# A helical minibinder against Pyrobaculum Csl4

The binder covers a surface of strands and loops on Csl4, a component of the RNA-processing exosome of Pyrobaculum. Valine and isoleucine side chains lie on the strands, while the loops present two phenylalanines, a tyrosine, prolines and arginines. The binder has 77 residues in three helices.

Target sequence: MKKAVVTPGEVVAYAEEFETKGAVYNTGYEYRAATLGIAAYDPKTHTAVVKPTRKPPIPQPGTVVYCQVTSKGRRAYQLRCFAVEEGRSPADMKYTITGVLPHFFSDGELGIGDYIRAKVVSTYGPPIIVSIRGPTYGAVLSRCPKCGTVLKRRGMTLNCPNCSTEVKRKLAVGYYTG

Starting binder: GVEDLSPEQKQFRKNMLDLNGDMMEYHKKRIEKYKGDKEIYEQAVKAYNIYEEQAKDLIDNPTPENMKELKDKYLYN

Predicted structure:
Amino acid sequence: MKKAVVTPGEVVAYAEEFETKGAVYNTGYEYRAATLGIAAYDPKTHTAVVKPTRKPPIPQPGTVVYCQVTSKGRRAYQLRCFAVEEGRSPADMKYTITGVLPHFFSDGELGIGDYIRAKVVSTYGPPIIVSIRGPTYGAVLSRCPKCGTVLKRRGMTLNCPNCSTEVKRKLAVGYYTG
Amino acid sequence: GVEDLSPEQKQFRKNMLDLNGDMMEYHKKRIEKYKGDKEIYEQAVKAYNIYEEQAKDLIDNPTPENMKELKDKYLYN
């Protein structure tokens, strides 16, 4: 079977007759390539595969990333990072990467489960190291530690609409308002 | 030398040494855990060596100029 370069949106296989693996998406009756890659068909398994021609990019220093705080250690928060900022909005990375936010790269408090906007400072492989120092970085969505309700911004602090508890967090631009 | 550093620069240097030490320990564990996975193992060894080199620079080159350069790199744009 022939291997071929495919571009995003190119038909790779028909859903009724084939299984697919790799970077493909389903339109109902067609599988199409999700990215630039190499398409190949395995005749033994009737499986079409698209292998990306590039590894997913690791965010570079200076890039804005979006992460979730997964734990709080003595010297740093642990993070799961899932998006980068392109232009004025988050762009999903299509994968996640572990991040570390040292406490001394933080100029305010965060909580476990918070979603944050941060700047990448080191990318020597997982984990990436980030910072929230500066006026635009910090929490973009937090949940109440008691009940899990999304906290509402009240000026410079957060308030739980269910518990009426005030919660302090370092807030980023674009904190969730819904 | 260290005597030339401001109190703020001394604290920054200590924090950076702690960060590099923590990252070295993290990757040391990955080196042991992933001996059977060539890609992860080689990445972990490379990362360990980079953090070790940075730690040595902080130890061997504790000048106000180097601390300012590192602060600009890691804390401010």

All structures and outcomes here are computed predictions, untested by experiment. Each mutant is compared with the reference, the best design so far, and its changes carry forward only where stated. Residues belong to the binder unless marked as the target's.

## The phenylalanine loop and its neighbours

With Leu19→Met, Gln54→Ile and Tyr74→Phe, the binder is predicted to bind worse. In the reference, Leu19 of helix 1 rests against target Pro102, Phe104, Phe105 and Ile129, Gln54 of helix 2 grazes target Tyr124, and Tyr74 of helix 3 meets target Phe105 and Val121. The mutant cannot be placed reliably. Flexible methionine may fit this nonpolar patch poorly, though any of the changes could be responsible.

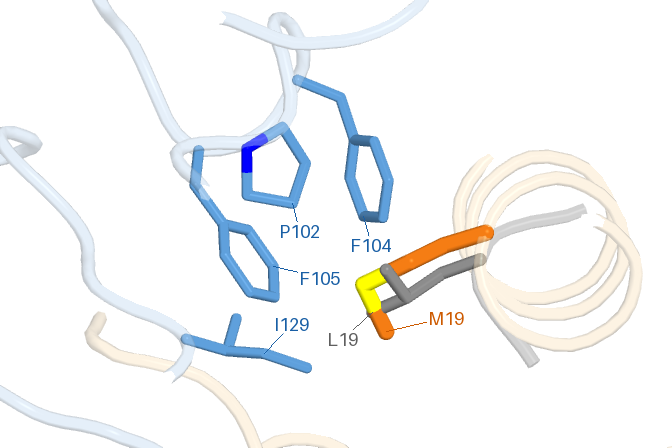
Leu19→Met overlaid on the reference pose, with the old side chain gray, the new one orange, and target Pro102, Phe104, Phe105 and Ile129 blue. Throughout, dashed lines are the polar contacts of just the one model drawn; some don't hold up in repeat predictions, and the text doesn't count them.

In the Asp18→Glu, Leu19→Ile and Lys71→Met mutant, predicted recognition is far better, and it becomes the reference. Ile19 keeps target Pro102, Phe104 and Phe105 but releases Ile129. Glu18 only brushes target Arg75, which Asp18 lay against, and position 71 stays off the interface. Phe12 replaces Met16 against target Phe104. Branched isoleucine may seat helix 1 better, but its contribution is not isolated.

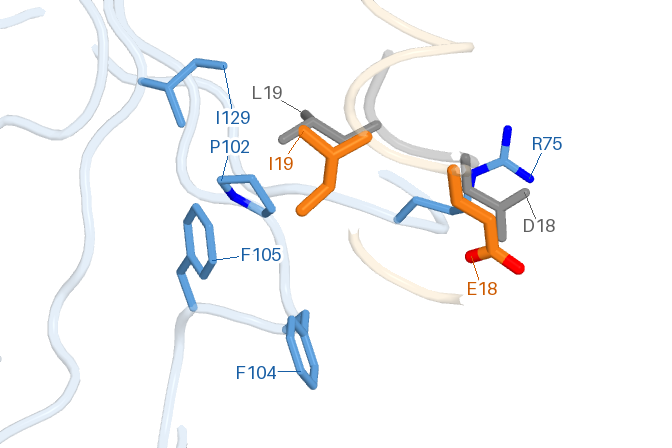
Leu19→Ile and Asp18→Glu beside target Arg75, Pro102, Phe104, Phe105 and Ile129.

## Helix 2 and its flanking contacts

The modelled interaction of the Asp22→Tyr, Tyr51→His and Gln54→Trp mutant loses much strength, and its pose is uncertain. In the reference, Asp22 forms a salt bridge with target Arg75, while Tyr51 hydrogen-bonds to target Ser122 and lies against target Tyr124 and Ile129. Lost charge, a smaller ring at 51 and added bulk at 54 could each contribute.

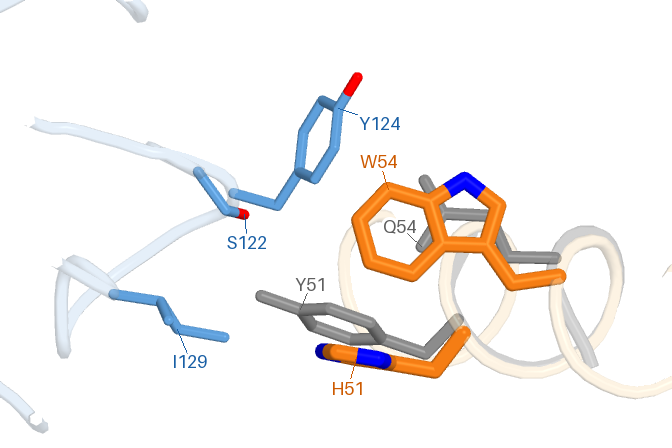
Tyr51→His and Gln54→Trp on the reference pose, with target Ser122, Tyr124 and Ile129.

Relative to the reference, Asn49→Asp, Glu52→Leu and Asp60→Glu leave the predicted association about the same and are not kept. These helix 2 positions make no lasting target contact before or after, which probably explains their tolerance.

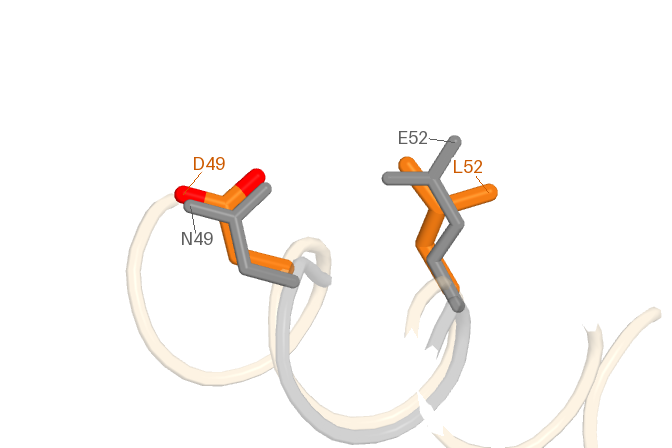
Asn49→Asp and Glu52→Leu, with no target residue near enough to draw.

With Asn15→Phe, Tyr51→Leu and Leu75→Trp, the binder is expected to bind far worse, and no dependable pose emerges. Asn15 ordinarily touches target Phe104, and Leu75 of helix 3 sits among target Phe104, Phe105 and Arg133. Large rings may crowd this loop, while leucine at 51 cannot hydrogen-bond to target Ser122.

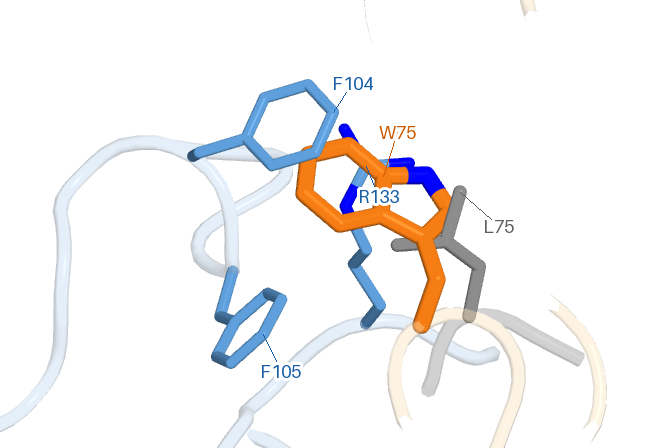
Leu75→Trp on the reference pose, with target Phe104, Phe105 and Arg133.

In the Gln11→Glu, Met16→Phe and Ala47→Ile mutant, computed recognition is better, and all three changes carry forward. Glu11 reaches target Phe104, where Gln11 had no stable contact, and Phe16 keeps methionine's partner, target Phe105. Ile47 extends alanine's contact with target Tyr124 to Gly125, and Gln54 gains a hydrogen bond to that tyrosine. These gains plausibly outweigh the contacts lost: Ile19 with target Phe104, Gln43 with target Gly125, and Tyr74 with target Phe105.

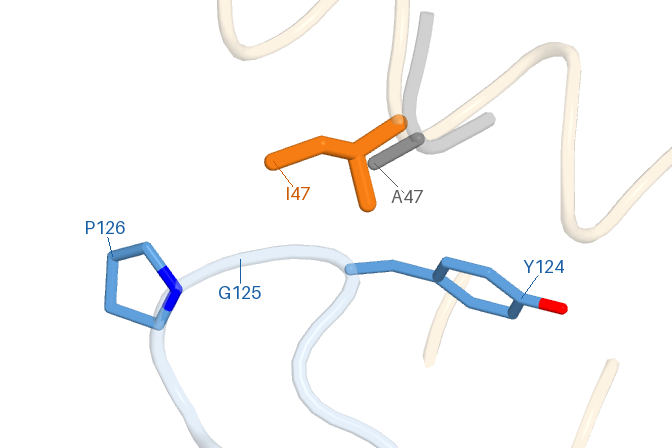
Ala47→Ile beside target Tyr124, Gly125 and Pro126.

## Around target Arg75 and Val121

The predicted interaction of the Asp22→Thr, Ile50→Tyr and Tyr74→Ile mutant is far weaker, with no well-defined pose. Threonine cannot form the salt bridge to target Arg75. The other changes enlarge the side chain against target Tyr124 and remove the ring against target Val121, possibly spoiling both fits.

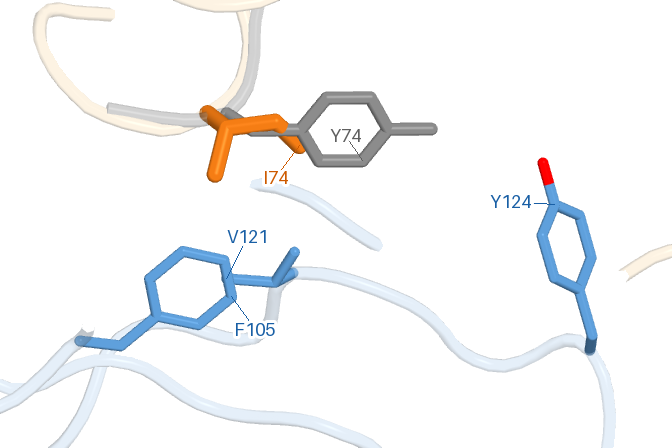
Tyr74→Ile on the reference pose, with target Phe105, Val121 and Tyr124.

Relative to the reference, Glu18→Lys, Gln43→Leu and Tyr74→Phe greatly weaken the modelled association and leave the placement unresolved. Glu18 and Gln43 only skim target Arg75 and Pro126, respectively, but lysine may repel the arginine. Phenylalanine could still cover target Val121, so its presence in another poorer mutant hints that the Tyr74 hydroxyl matters.

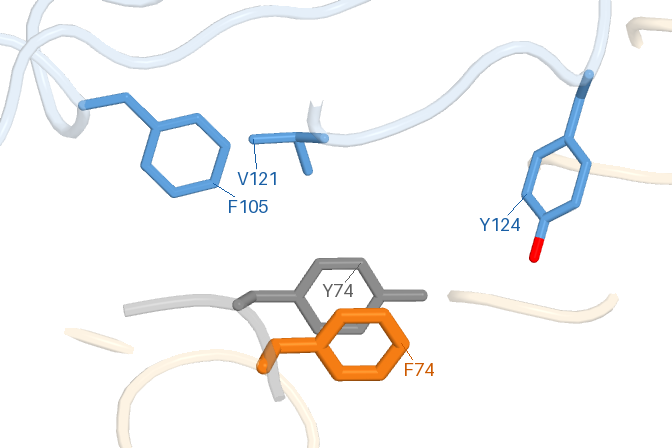
Tyr74→Phe on the reference pose, with target Phe105, Val121 and Tyr124.

## Helix 1 and the binder's tail

With Asn15→Met, Phe16→Ile and Asn77→Glu, predicted binding is far worse and the pose unreliable. Asn15 and Phe16 meet target Phe104 and Phe105 in the reference, so reshaping both may disturb that fit. Asn77 makes a backbone hydrogen bond to target Lys119, which says little about the effect of glutamate.

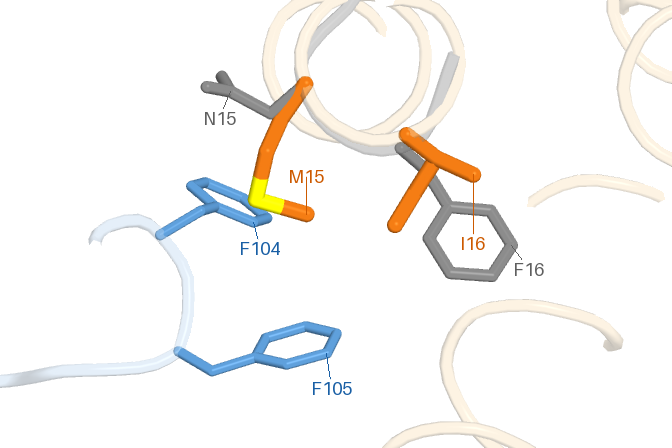
Asn15→Met and Phe16→Ile on the reference pose, with target Phe104 and Phe105.

In the Phe16→Tyr, His27→Glu and Asn77→Pro mutant, computed recognition is far poorer, again without a clear pose. His27 hydrogen-bonds to the backbone of target Pro126, presumably as a donor, a role that charged glutamate cannot fill. Proline may disrupt the backbone bond to target Lys119, and tyrosine brings a polar hydroxyl toward target Phe105.

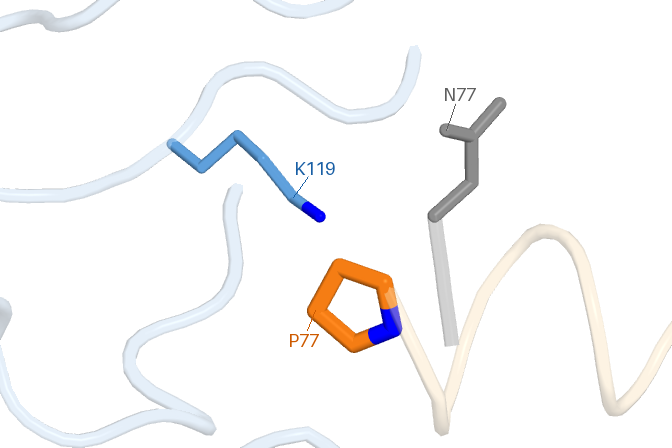
Asn77→Pro on the reference pose, with target Lys119.

## The target's arginines and aromatic rings

The modelled interaction of the Asp22→Ser, Gln54→Trp and Leu75→Gln mutant loses much strength. The binder sits differently, with Ser22 against target Lys55 and Pro56 instead of Arg75. Trp54 and Gln75 make no lasting contact, giving up target Tyr124 and the phenylalanine loop. Removing anchors from all three helices probably frees the binder to move.

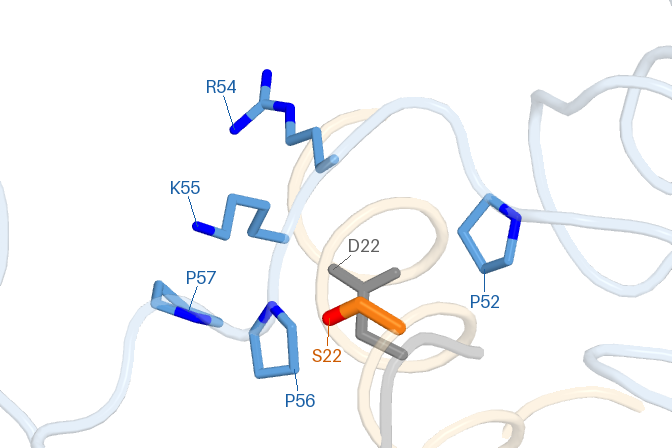
Asp22→Ser with the reference laid onto the new pose, near target Pro52, Arg54, Lys55, Pro56 and Pro57.

Relative to the reference, Glu18→His, Gln54→Ile and Leu75→Ile sharply weaken the predicted association. Without a trustworthy pose, explanations are tentative: histidine removes a negative charge near target Arg75, Ile54 cannot hydrogen-bond to target Tyr124, and Ile75 branches closer to the backbone than leucine, perhaps fitting the phenylalanines less well.

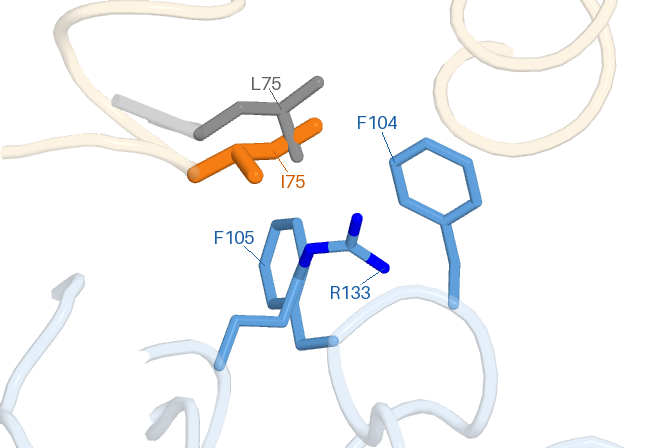
Leu75→Ile beside target Phe104, Phe105 and Arg133.

With Tyr26→Leu, Ile50→Gln and Tyr51→Phe, the binder is expected to bind far worse and has no settled position. Tyr26 normally lies against target Pro127, and Ile50 against target Tyr124. The mutant gives up an aromatic–proline pairing, a nonpolar partner for the tyrosine and the hydroxyl available to target Ser122, any of which may matter.

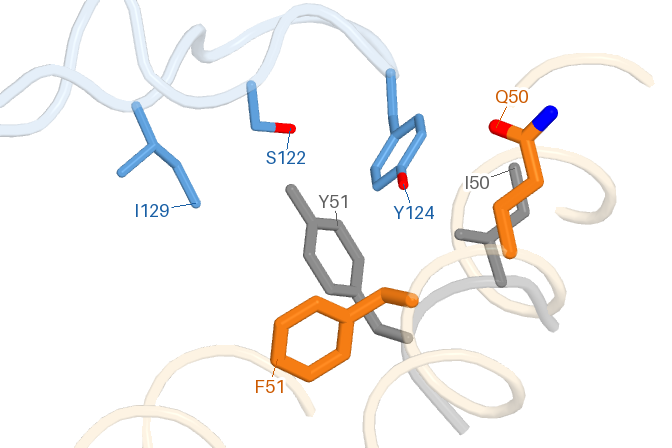
Tyr51→Phe and Ile50→Gln on the reference pose, with target Ser122, Tyr124 and Ile129.

In the Glu11→Thr, Asn15→Phe and Gln54→Arg mutant, predicted recognition is far poorer and the geometry uncertain. Glu11 and Asn15 both touch target Phe104, which threonine may fail to reach and phenylalanine may crowd. Arginine can form hydrogen bonds but may be too long to replace glutamine at target Tyr124.

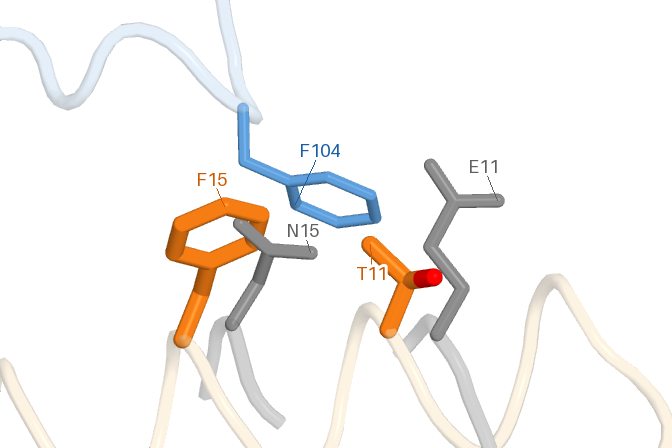
Asn15→Phe and Glu11→Thr beside target Phe104.

The computed interaction of the Asp22→Leu, Tyr74→Arg and Leu75→Ala mutant is far weaker, and the pose shifts. Leu22 touches target Arg75 without a salt bridge. Arg74 keeps target Val121 and hydrogen-bonds to target Tyr124, while Ala75 trades leucine's packing for a backbone bond to target Lys119. Target Phe104 passes from Glu11 and Phe12 to Glu18 and Ile19, and Ile47 leaves target Tyr124. The new contacts apparently do not repay the losses.

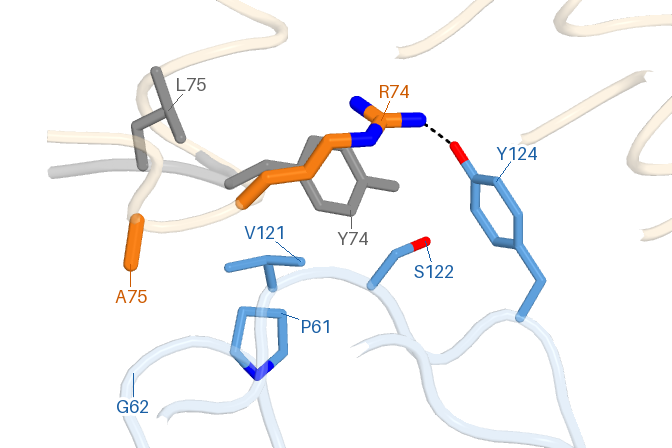
Tyr74→Arg and Leu75→Ala with the reference laid onto the new pose, near target Val121, Ser122 and Tyr124.

## The backbone at target Pro126

Relative to the reference, Gly21→Glu, His27→Gln and Pro64→Lys strengthen the predicted association and are kept. Gln27 preserves histidine's hydrogen bond to the backbone of target Pro126, and Glu18 now rests against target Arg75. Positions 21 and 64 remain off the interface, so contacts explain little. Replacing glycine and proline may stabilize helices 1 and 3.

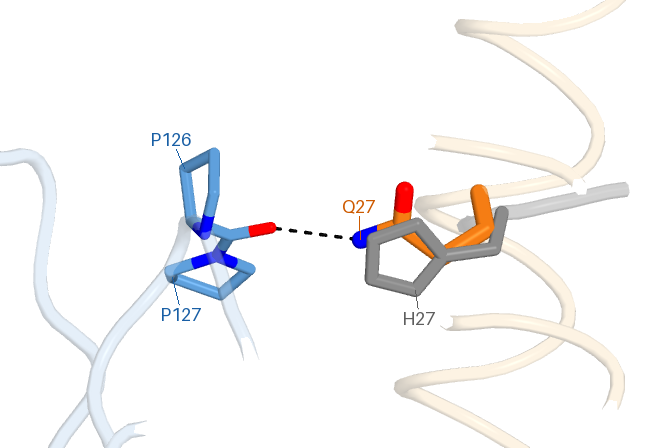
His27→Gln beside target Pro126 and Pro127.

## The interface as a whole

This mutant is the best design overall, predicted to bind far better than the start. It carries Gln11→Glu, Met16→Phe, Asp18→Glu, Leu19→Ile, Gly21→Glu, His27→Gln, Ala47→Ile, Pro64→Lys and Lys71→Met.

Final binder: GVEDLSPEQKEFRKNFLEINEDMMEYQKKRIEKYKGDKEIYEQAVKIYNIYEEQAKDLIDNPTKENMKELMDKYLYN

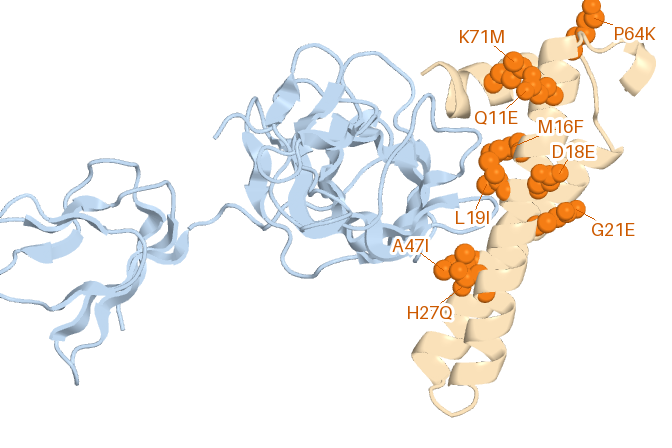
The final complex, with the target pale blue, the binder pale orange and side chains that differ from the start as orange spheres.

Because the changes come in groups, preferences at single positions are inferences. Around target Phe104 and Phe105, the predictions favor nonpolar Phe12, Phe16, Ile19 and Leu75, bordered by Glu11 and a compact Asn15. Around target Tyr124, they favor isoleucines at 47 and 50, an aromatic Tyr51, and hydrogen bonds from Gln54 and Tyr74. Met23 and Tyr26 cover target Pro127, position 27 suits a hydrogen-bond donor, and acidic residues at 18 and 22 complement target Arg75.

The predictions disfavor mutants that remove the Asp22 charge, enlarge Asn15, strip the hydroxyl from Tyr51 or Tyr74, or replace Ile50, Gln54 or Leu75.